The target is phosphoribosyl-ATP pyrophosphohydrolase from Caudoviricetes.

Target sequence: MDKTISAWFTQSTPNPTSQNRSTQIGCHFEEVAEMVESLTGTSHLASLRLKEAREALHNLAELCKTDPGAVVVMDKDRLDFADSLCDQVVTAIGSGVFYKIDMLGAVNEVNDSNWSKFVDGKPVRDPNTQKITKGPHYFKADLTPFV

Starting minibinder: SLILEALSQFFRILELILGVPPSELARRQERRLRARQRGEDDDDDDDAADRFIDKFLRFFGGQVTPEMIREAAQ

Co-folded model of the target and the binder:
């Protein structure tokens, strides 16, 4: 398996700066905010808490993406940070499994879509924004077969 | 079993994430599970892959046996 998720990030950003690290953490918060948007509260209180959580996560994500180095992981906190990331991976898979989603198929599709952004296995960046552009063979992930 | 299928998917997803073969992960975790059953203290030098597996096994509340771990990696 050569085209892994970790290899994609290493290939895209081999020497990450503090801004790259903060932006990636912000992107992660944005994905959680989007997950919250997919949930429906079964009470007025639950609906309010979902709205509050989404707004807070989105705002934090925007700060992490726009303020260079807005968040950092201190050396003393690296183990707790890694531990939390592992828990997030496990609980994300578990959530999908409990809703009978084919998580293996879904994650493969997302990974294939991300790799399709590259040209000849290499990232192509917009010279003005430094964001990875979509190569000519890019395809958007379609998770319909897996849900 | 349903747990076996979930464990097999998890091993394959971890391979997709980290590039570590399921058979290697299964051997590491089978050894840790057997040591825990004997009340032995495990090594503190676990890498990230070992931590992922351990957290996943705990998510299932101890319903995973060493045989299930080995079988799921096949």
């Amino acid at each position: 398996m050569d085209k892994t998720i970790s290899a994609w990030f290493t290939q895209s950003t081999p020497n990450p700066t503090s801004q790259n690290r903060s932006t990636q953490i912000g992107c992660h918060f944005e994905e959680v905010a989007e997950m919250v948007e997919s949930l429906t509260g079964t009470s007025h209180l639950a609906s309010l808490r979902l709205k509050e959580a989404r707004e807070a996560l989105h705002n934090l994500a925007e700060l992490c993406k726009t303020d260079p180095g807005a968040v950092v992981v201190m050396d003393k906190d690296r183990l707790d940070f890694a531990d939390s990331l592992c828990d997030q991976v496990v609980t994300a898979i578990g959530s999908g499994v409990f809703y009978k989603i084919d998580m293996l198929g879904a994650v493969n599709e997302v990974n294939d879509s991300n790799w399709s952004k590259f040209v000849d296995g290499k990232p192509v960046r917009d010279p003005n924004t430094q964001k990875i552009t979509k190569g000519p063979h890019y395809f958007k992930a379609d998770l319909t077969p897996f849900v | 079993s349903l747990i076996l299928e979930a464990l097999s998917q998890f091993f394959r997803i971890l391979e997709l994430i980290l590039g570590v073969p399921p058979s290697e992960l299964a051997r590491r975790q089978e050894r840790r599970l057997r040591a825990r059953q004997r009340g032995e203290d495990d090594d503190d030098d676990d890498d990230a892959a070992d931590r992922f597996i351990d957290k996943f096994l705990r998510f299932f509340g101890g319903q995973v046996t060493p045989e299930m771990i080995r079988e799921a990696a096949q």

All structures and effects on binding are estimates from computation, not measurements.

## Variant 1: Leu16Phe and Ile17Phe

In the binder's first helix, Leu16 packs against target Met1, Val107 and Asn108 and forms a backbone hydrogen bond with Ile5. Binder Ile17 hydrogen-bonds through its backbone to target Ser6. Against the running best, here the starting design, the prediction is far worse. No reliable complex emerges, possibly because the added rings crowd this backbone pairing.

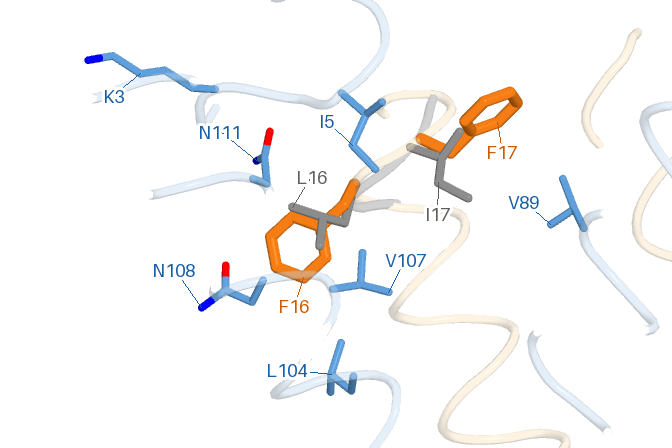
Leu16Phe and Ile17Phe near target Ile5, Val89 and Val107, with old side chains gray, new ones orange and target residues blue. Here and below, any dashes link polar atoms that lie close in one sampled model; some don't hold up in repeat predictions, and the text doesn't count them.

## Variant 2: Arg12Leu and Leu16Tyr

Binder Arg12 rests on target Leu104, one helical turn from binder Leu16. Predicted binding deteriorates sharply, and the binder finds no dependable placement. A ring at 16 may fit poorly, although the loss of Arg12 could also matter.

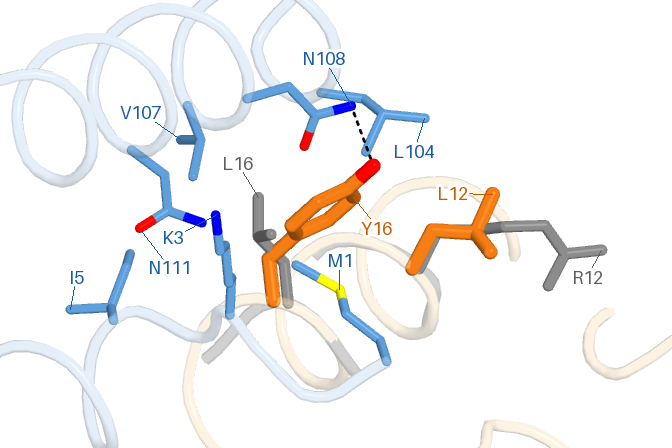
Arg12Leu and Leu16Tyr near target Met1, Leu104 and Val107.

## Variant 3: Arg51Leu and Phe59His

In the binder's third helix, Arg51 grazes target Leu79 and Cys86, while Phe59 packs against target Val90 and Phe98. With both substitutions, the binder is predicted to outbind the running best, which it replaces.

Leu51 settles against target Cys86. His59 gives up Phe98 but keeps Val90 and hydrogen-bonds to Asp87. Better nonpolar packing, a polar ring beside the acid, or both may outweigh the packing that binder Phe10 and Phe56 lose on target Ile93 and Val90.

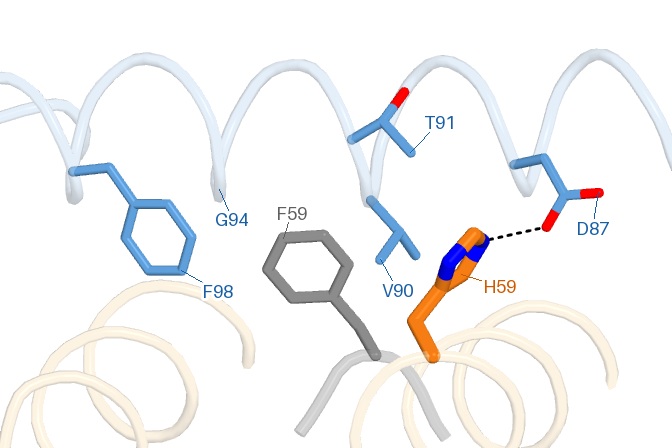
Phe59His near target Asp87, Val90 and Phe98.

## Variant 4: Phe52Leu and Phe56Arg

Binder Phe52 lies on target Cys86 and Val89, while binder Phe56 now only brushes Val90. The pair is predicted to bind worse than the running best.

Both new residues keep those contacts, but binder Leu2 leaves target Phe98, and binder Gln9 loses its hydrogen bonds to the backbone of target Met103 and Leu104. Removing the rings may disturb how the binder's helices sit together.

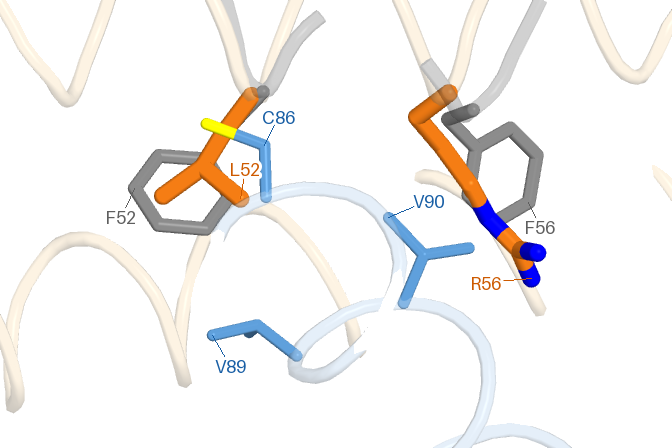
Phe52Leu and Phe56Arg near target Cys86, Val89 and Val90.

## Variant 5: Arg12Lys and Phe52Arg

Binder Arg12 contacts target Leu104, and binder Phe52 covers Cys86 and Val89. Modelled binding declines versus the running best.

Lys12 keeps Leu104, but Arg52 loses Val89, suggesting that a charged group suits this nonpolar patch poorly. Binder Phe10 and Phe56 regain their packing, while binder Leu2 loses target Phe98.

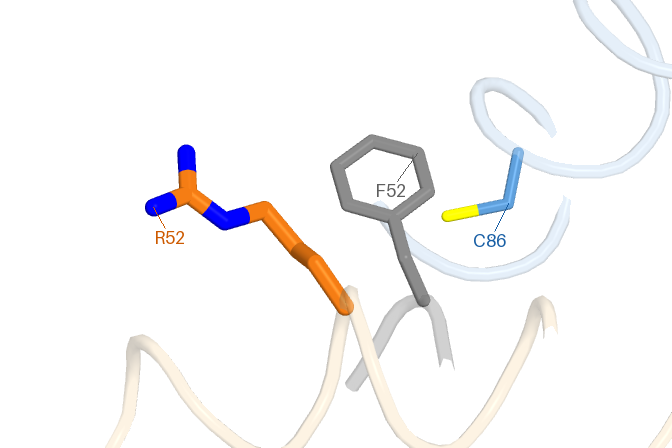
Phe52Arg beside target Cys86, with the old binder overlaid on the new pose.

## Variant 6: Ile13Trp and Leu18Asn

Binder Ile13 nestles among target Ile93, Met103, Leu104 and Val107, while binder Leu18 skims Thr4 and Ser6. With these substitutions, the binder is expected to fall far short of the running best. No credible pose results. Tryptophan may overfill the hydrophobic site, though Asn18 could contribute.

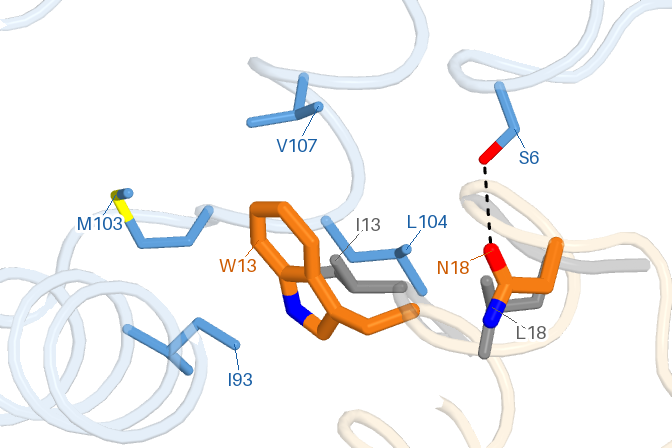
Ile13Trp and Leu18Asn near target Ser6, Ile93, Met103 and Val107.

## Variant 7: Leu51Ala and Phe56Tyr

Binder Leu51 packs against target Cys86, and binder Phe56 lightly touches Val90. Relative to the running best, the prediction is worse.

Tyr56 remains marginal, while Ala51 makes no lasting target contact. Alanine is probably too short to cover Cys86, although the added hydroxyl at 56 may also carry a cost.

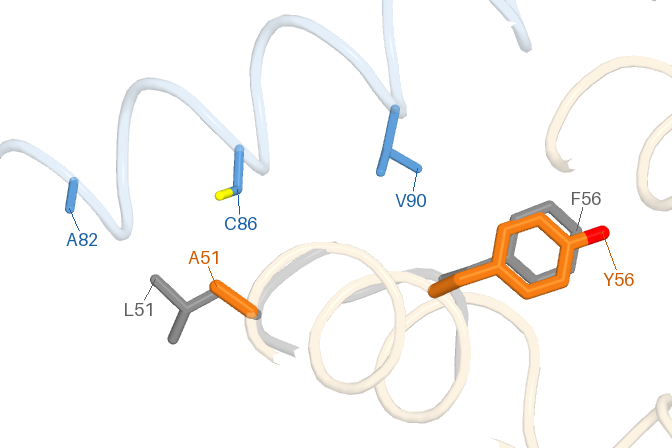
Leu51Ala and Phe56Tyr near target Ala82, Cys86 and Val90.

## Variant 8: Ile13Phe and Phe52Trp

Binder Ile13 occupies the site bounded by target Ile93, Met103, Leu104 and Val107, and binder Phe52 meets Cys86 and Val89. Predicted binding weakens versus the running best.

Phe13 loses Val107, while Trp52 keeps its partners. Binder Leu2 and Gln9 lose the same interactions as in variant 4, so either larger side chain may displace the first helix.

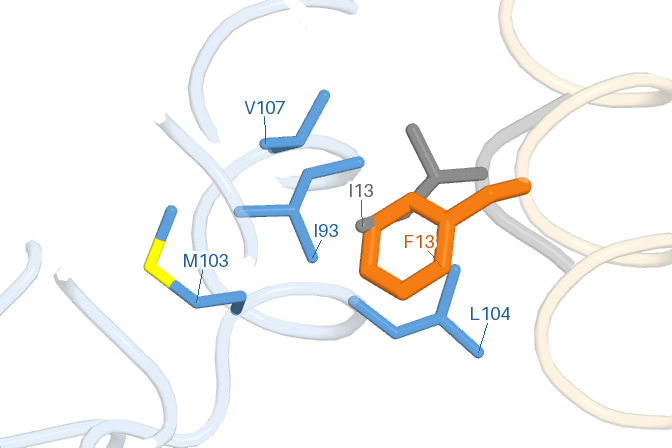
Ile13Phe near target Ile93, Met103, Leu104 and Val107.

## Variant 9: Ala6Leu

Ala6, in the binder's first helix, only just reaches target Ile93 and Val97. With Ala6Leu in place, the binder is predicted to outperform the running best, and the substitution is carried forward.

Leu6 packs against both residues. The longer side chain probably buries hydrophobic surface that alanine leaves uncovered.

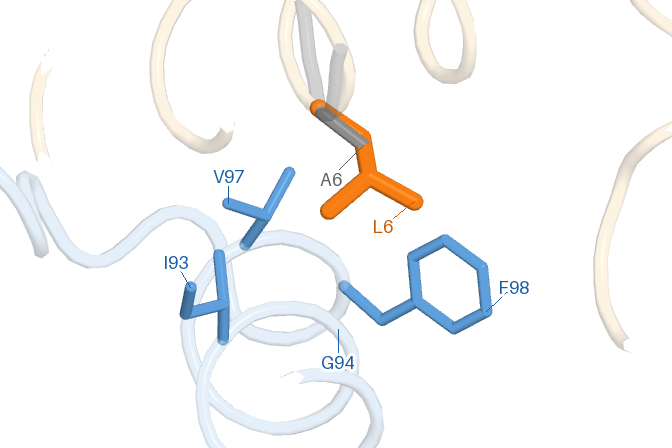
Ala6Leu near target Ile93, Val97 and Phe98.

## Variant 10: Phe52Leu

The binder ring that lies on target Cys86 and Val89 is now replaced on its own. The computed result is far worse than the running best.

Leu52 retains both partners, but contacts shift elsewhere. Binder Phe10 gains target Val90 and Ile93, while binder Leu2, Leu6 and Gln9 lose their links to target Phe98, Ile93 and Met103, respectively. The ring therefore seems to help position the wider interface.

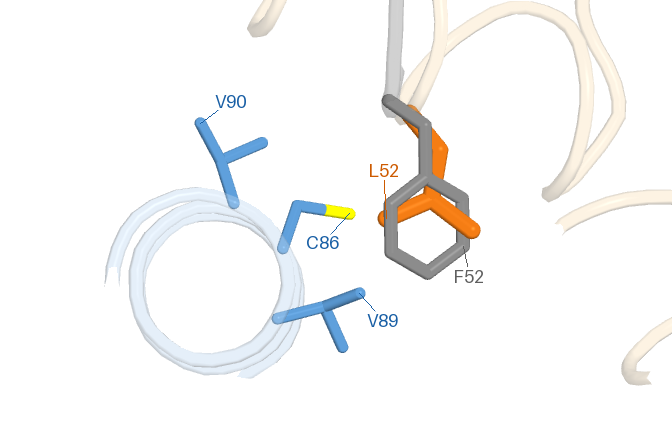
Phe52Leu near target Cys86, Val89 and Val90.

## Variant 11: Arg34Ala

Arg34, in the binder's second helix, has no persistent target contact. Predicted binding holds steady, and the running best is retained. Ala34 likewise makes no lasting contact, consistent with a position outside the interface.

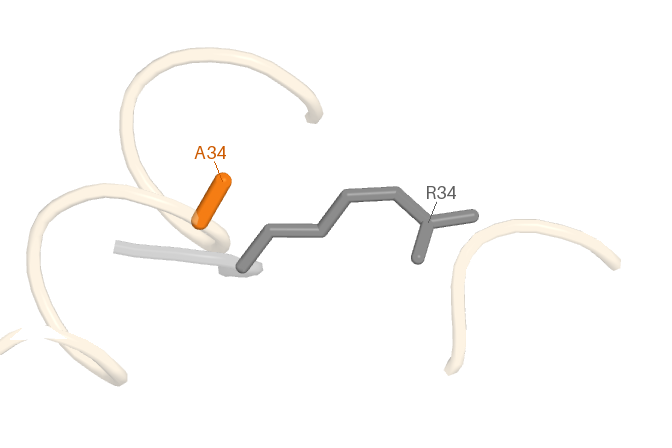
Arg34Ala, with no target residue close enough to be drawn.

## Variant 12: Phe52Tyr

This substitution adds a hydroxyl to the binder ring on target Cys86 and Val89. With Phe52Tyr, the binder is expected to roughly match the running best, which stays unchanged. Tyr52 keeps both contacts, probably because it preserves the ring's size and shape.

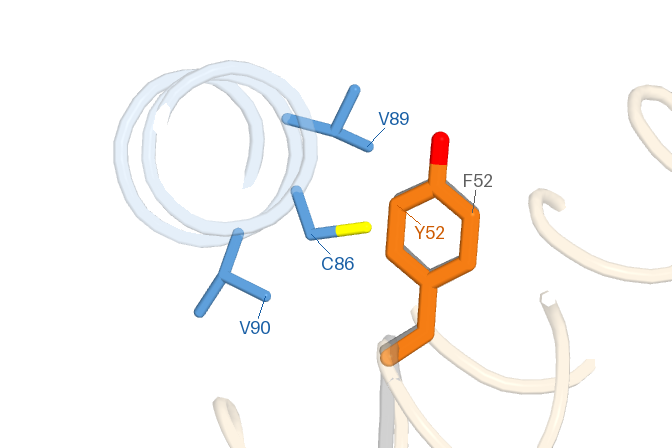
Phe52Tyr near target Cys86, Val89 and Val90.

## Variant 13: Glu15Ile and Leu16Phe

Binder Glu15 touches target Met1. Binder Leu16 contacts target Met1, Val107, Asn108 and Asn111 and pairs with the Ile5 backbone. Compared with the running best, the prediction is far worse.

The complex again lacks a reliable pose. Every variant with a ring at 16 behaves this way, suggesting limited room, though each includes another substitution.

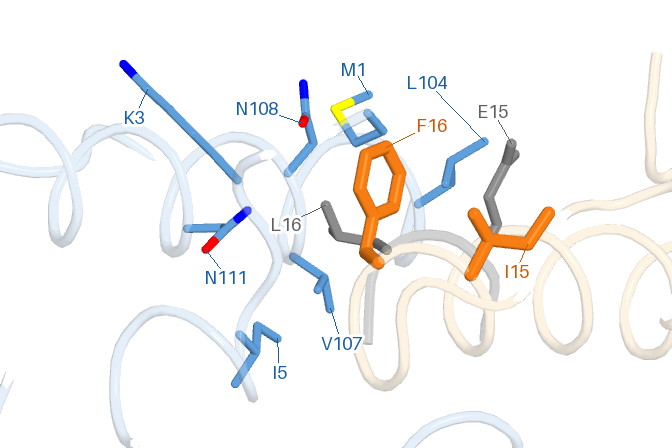
Glu15Ile and Leu16Phe near target Met1, Ile5, Val107 and Asn111.

## Variant 14: Glu5Phe and Leu51Ile

Binder Glu5 grazes target Val97, and binder Leu51 rests on Cys86. Modelled binding drops steeply versus the running best.

Phe5 packs against Val97 and Ile51 keeps Cys86. Binder Phe10 gains target Ile93, but binder Leu6, Gln9 and Lys55 lose their links to target Ile93, Met103 and Cys86, respectively. The new ring or isoleucine's branching near the backbone may shift the helices.

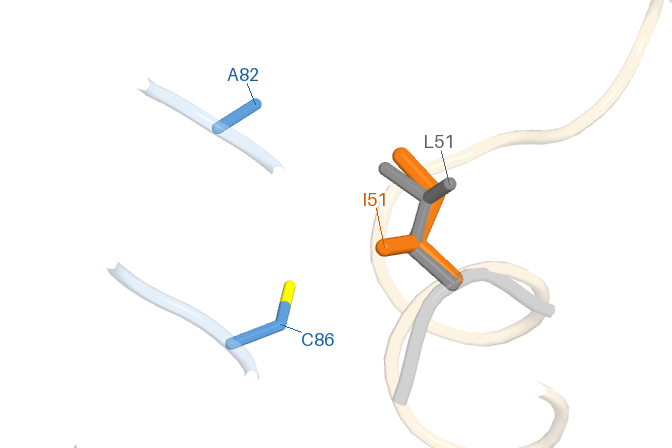
Leu51Ile near target Ala82 and Cys86.

## Variant 15: Lys55Arg and Arg58Lys

Binder Lys55 packs against target Asp83, Cys86 and Asp87, forming salt bridges with both acids. Binder Arg58 only brushes Asp83. With the residues exchanged, the binder is predicted to outbind the running best, and both substitutions are kept.

Arg55 preserves the packing and the Asp87 salt bridge but loses the bridge to Asp83. Lys58 also pairs with Asp87, while binder Leu16 and His59 pick up packing on target Leu104 and Val90. Net charge is unchanged, so better placement of the charges is a plausible cause.

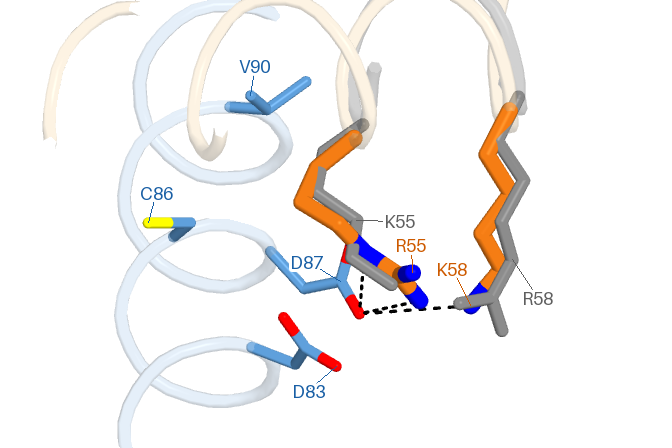
Lys55Arg and Arg58Lys near target Asp83, Cys86 and Asp87.

## Variant 16: Ile17Gln and Phe52Trp

The backbone of binder Ile17 bonds to target Ser6, and binder Phe52 packs against Cys86 and Val89. The predicted outcome is far worse than the running best, with no trustworthy pose.

Trp52 allows a pose in variant 8, which casts suspicion on the polar Gln17, although the backgrounds differ.

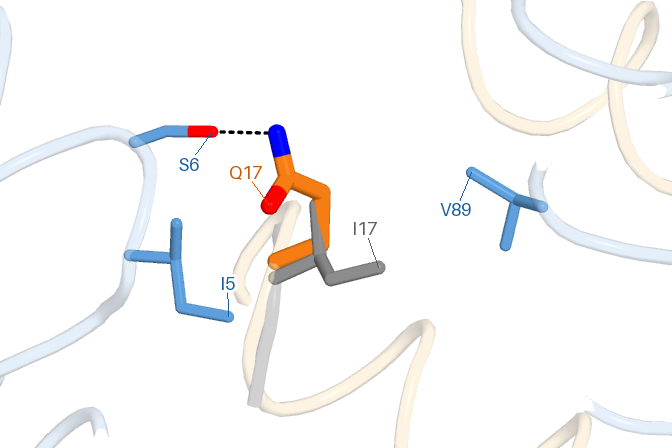
Ile17Gln near target Ile5, Ser6 and Val89.

## Variant 17: Arg12Glu and Ile17Met

Binder Arg12 lies against target Leu104, and binder Ile17 hydrogen-bonds to Ser6. Predicted binding deteriorates greatly versus the running best.

Glu12 keeps Leu104, while Met17 keeps the Ser6 bonds and adds target Val89. Binder Leu16 trades target Leu104 for packing on Ile5 and Asn111, and binder Ile13 loses target Val107. These shifts do not clearly explain so large a decline.

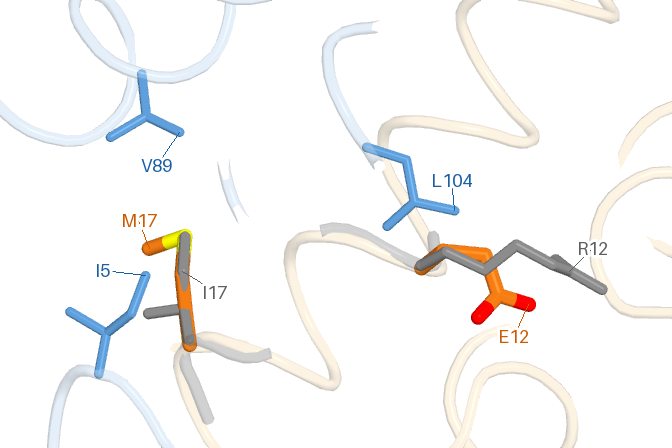
Arg12Glu and Ile17Met near target Ile5, Val89 and Leu104.

## The resulting design

The best design is variant 15, carrying Ala6Leu, Arg51Leu, Lys55Arg, Arg58Lys and Phe59His. It has a confidently modelled interface and is predicted to bind far better than the starting design.

Final sequence: SLILELLSQFFRILELILGVPPSELARRQERRLRARQRGEDDDDDDDAADLFIDRFLKHFGGQVTPEMIREAAQ

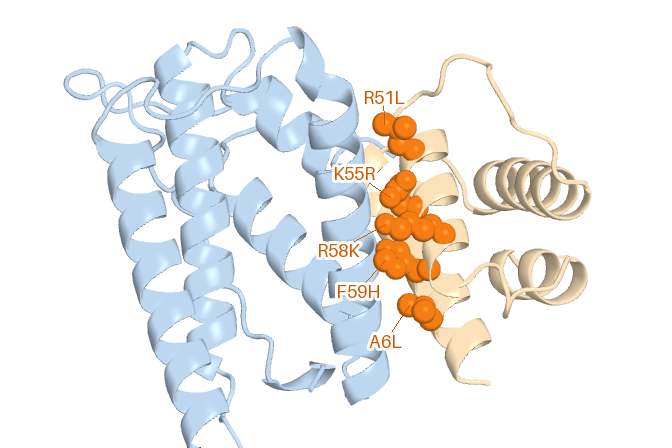
The final complex, with the target pale blue, the binder pale orange and side chains that differ from the start as orange spheres.

## What the predictions favor

On the binder's first helix, the predictions favor aliphatic side chains: Leu6 on target Ile93 and Val97, Ile13 among Ile93, Met103, Leu104 and Val107, and Leu16 beside Met1 and Val107. Binder Leu2 covers target Phe98. Hydrogen bonds run from binder Gln9 to the backbone of target Met103 and Leu104, and from the backbone at binder positions 16 and 17 to target Ile5 and Ser6.

On the third helix, they favor leucine at 51 against target Cys86 and phenylalanine or tyrosine at 52 over Cys86 and Val89. Target Asp87 is best served by basic or hydrogen-bonding partners, here binder Arg55, Lys58 and His59, while binder Phe56 and Phe60 cover target Val90.

The clearest substitution to avoid is leucine at binder position 52. Arginine or tryptophan there, rings at 13 or 16, alanine or isoleucine at 51, and replacements of Arg12 or Ile17 also accompany poorer predictions, though always alongside another substitution.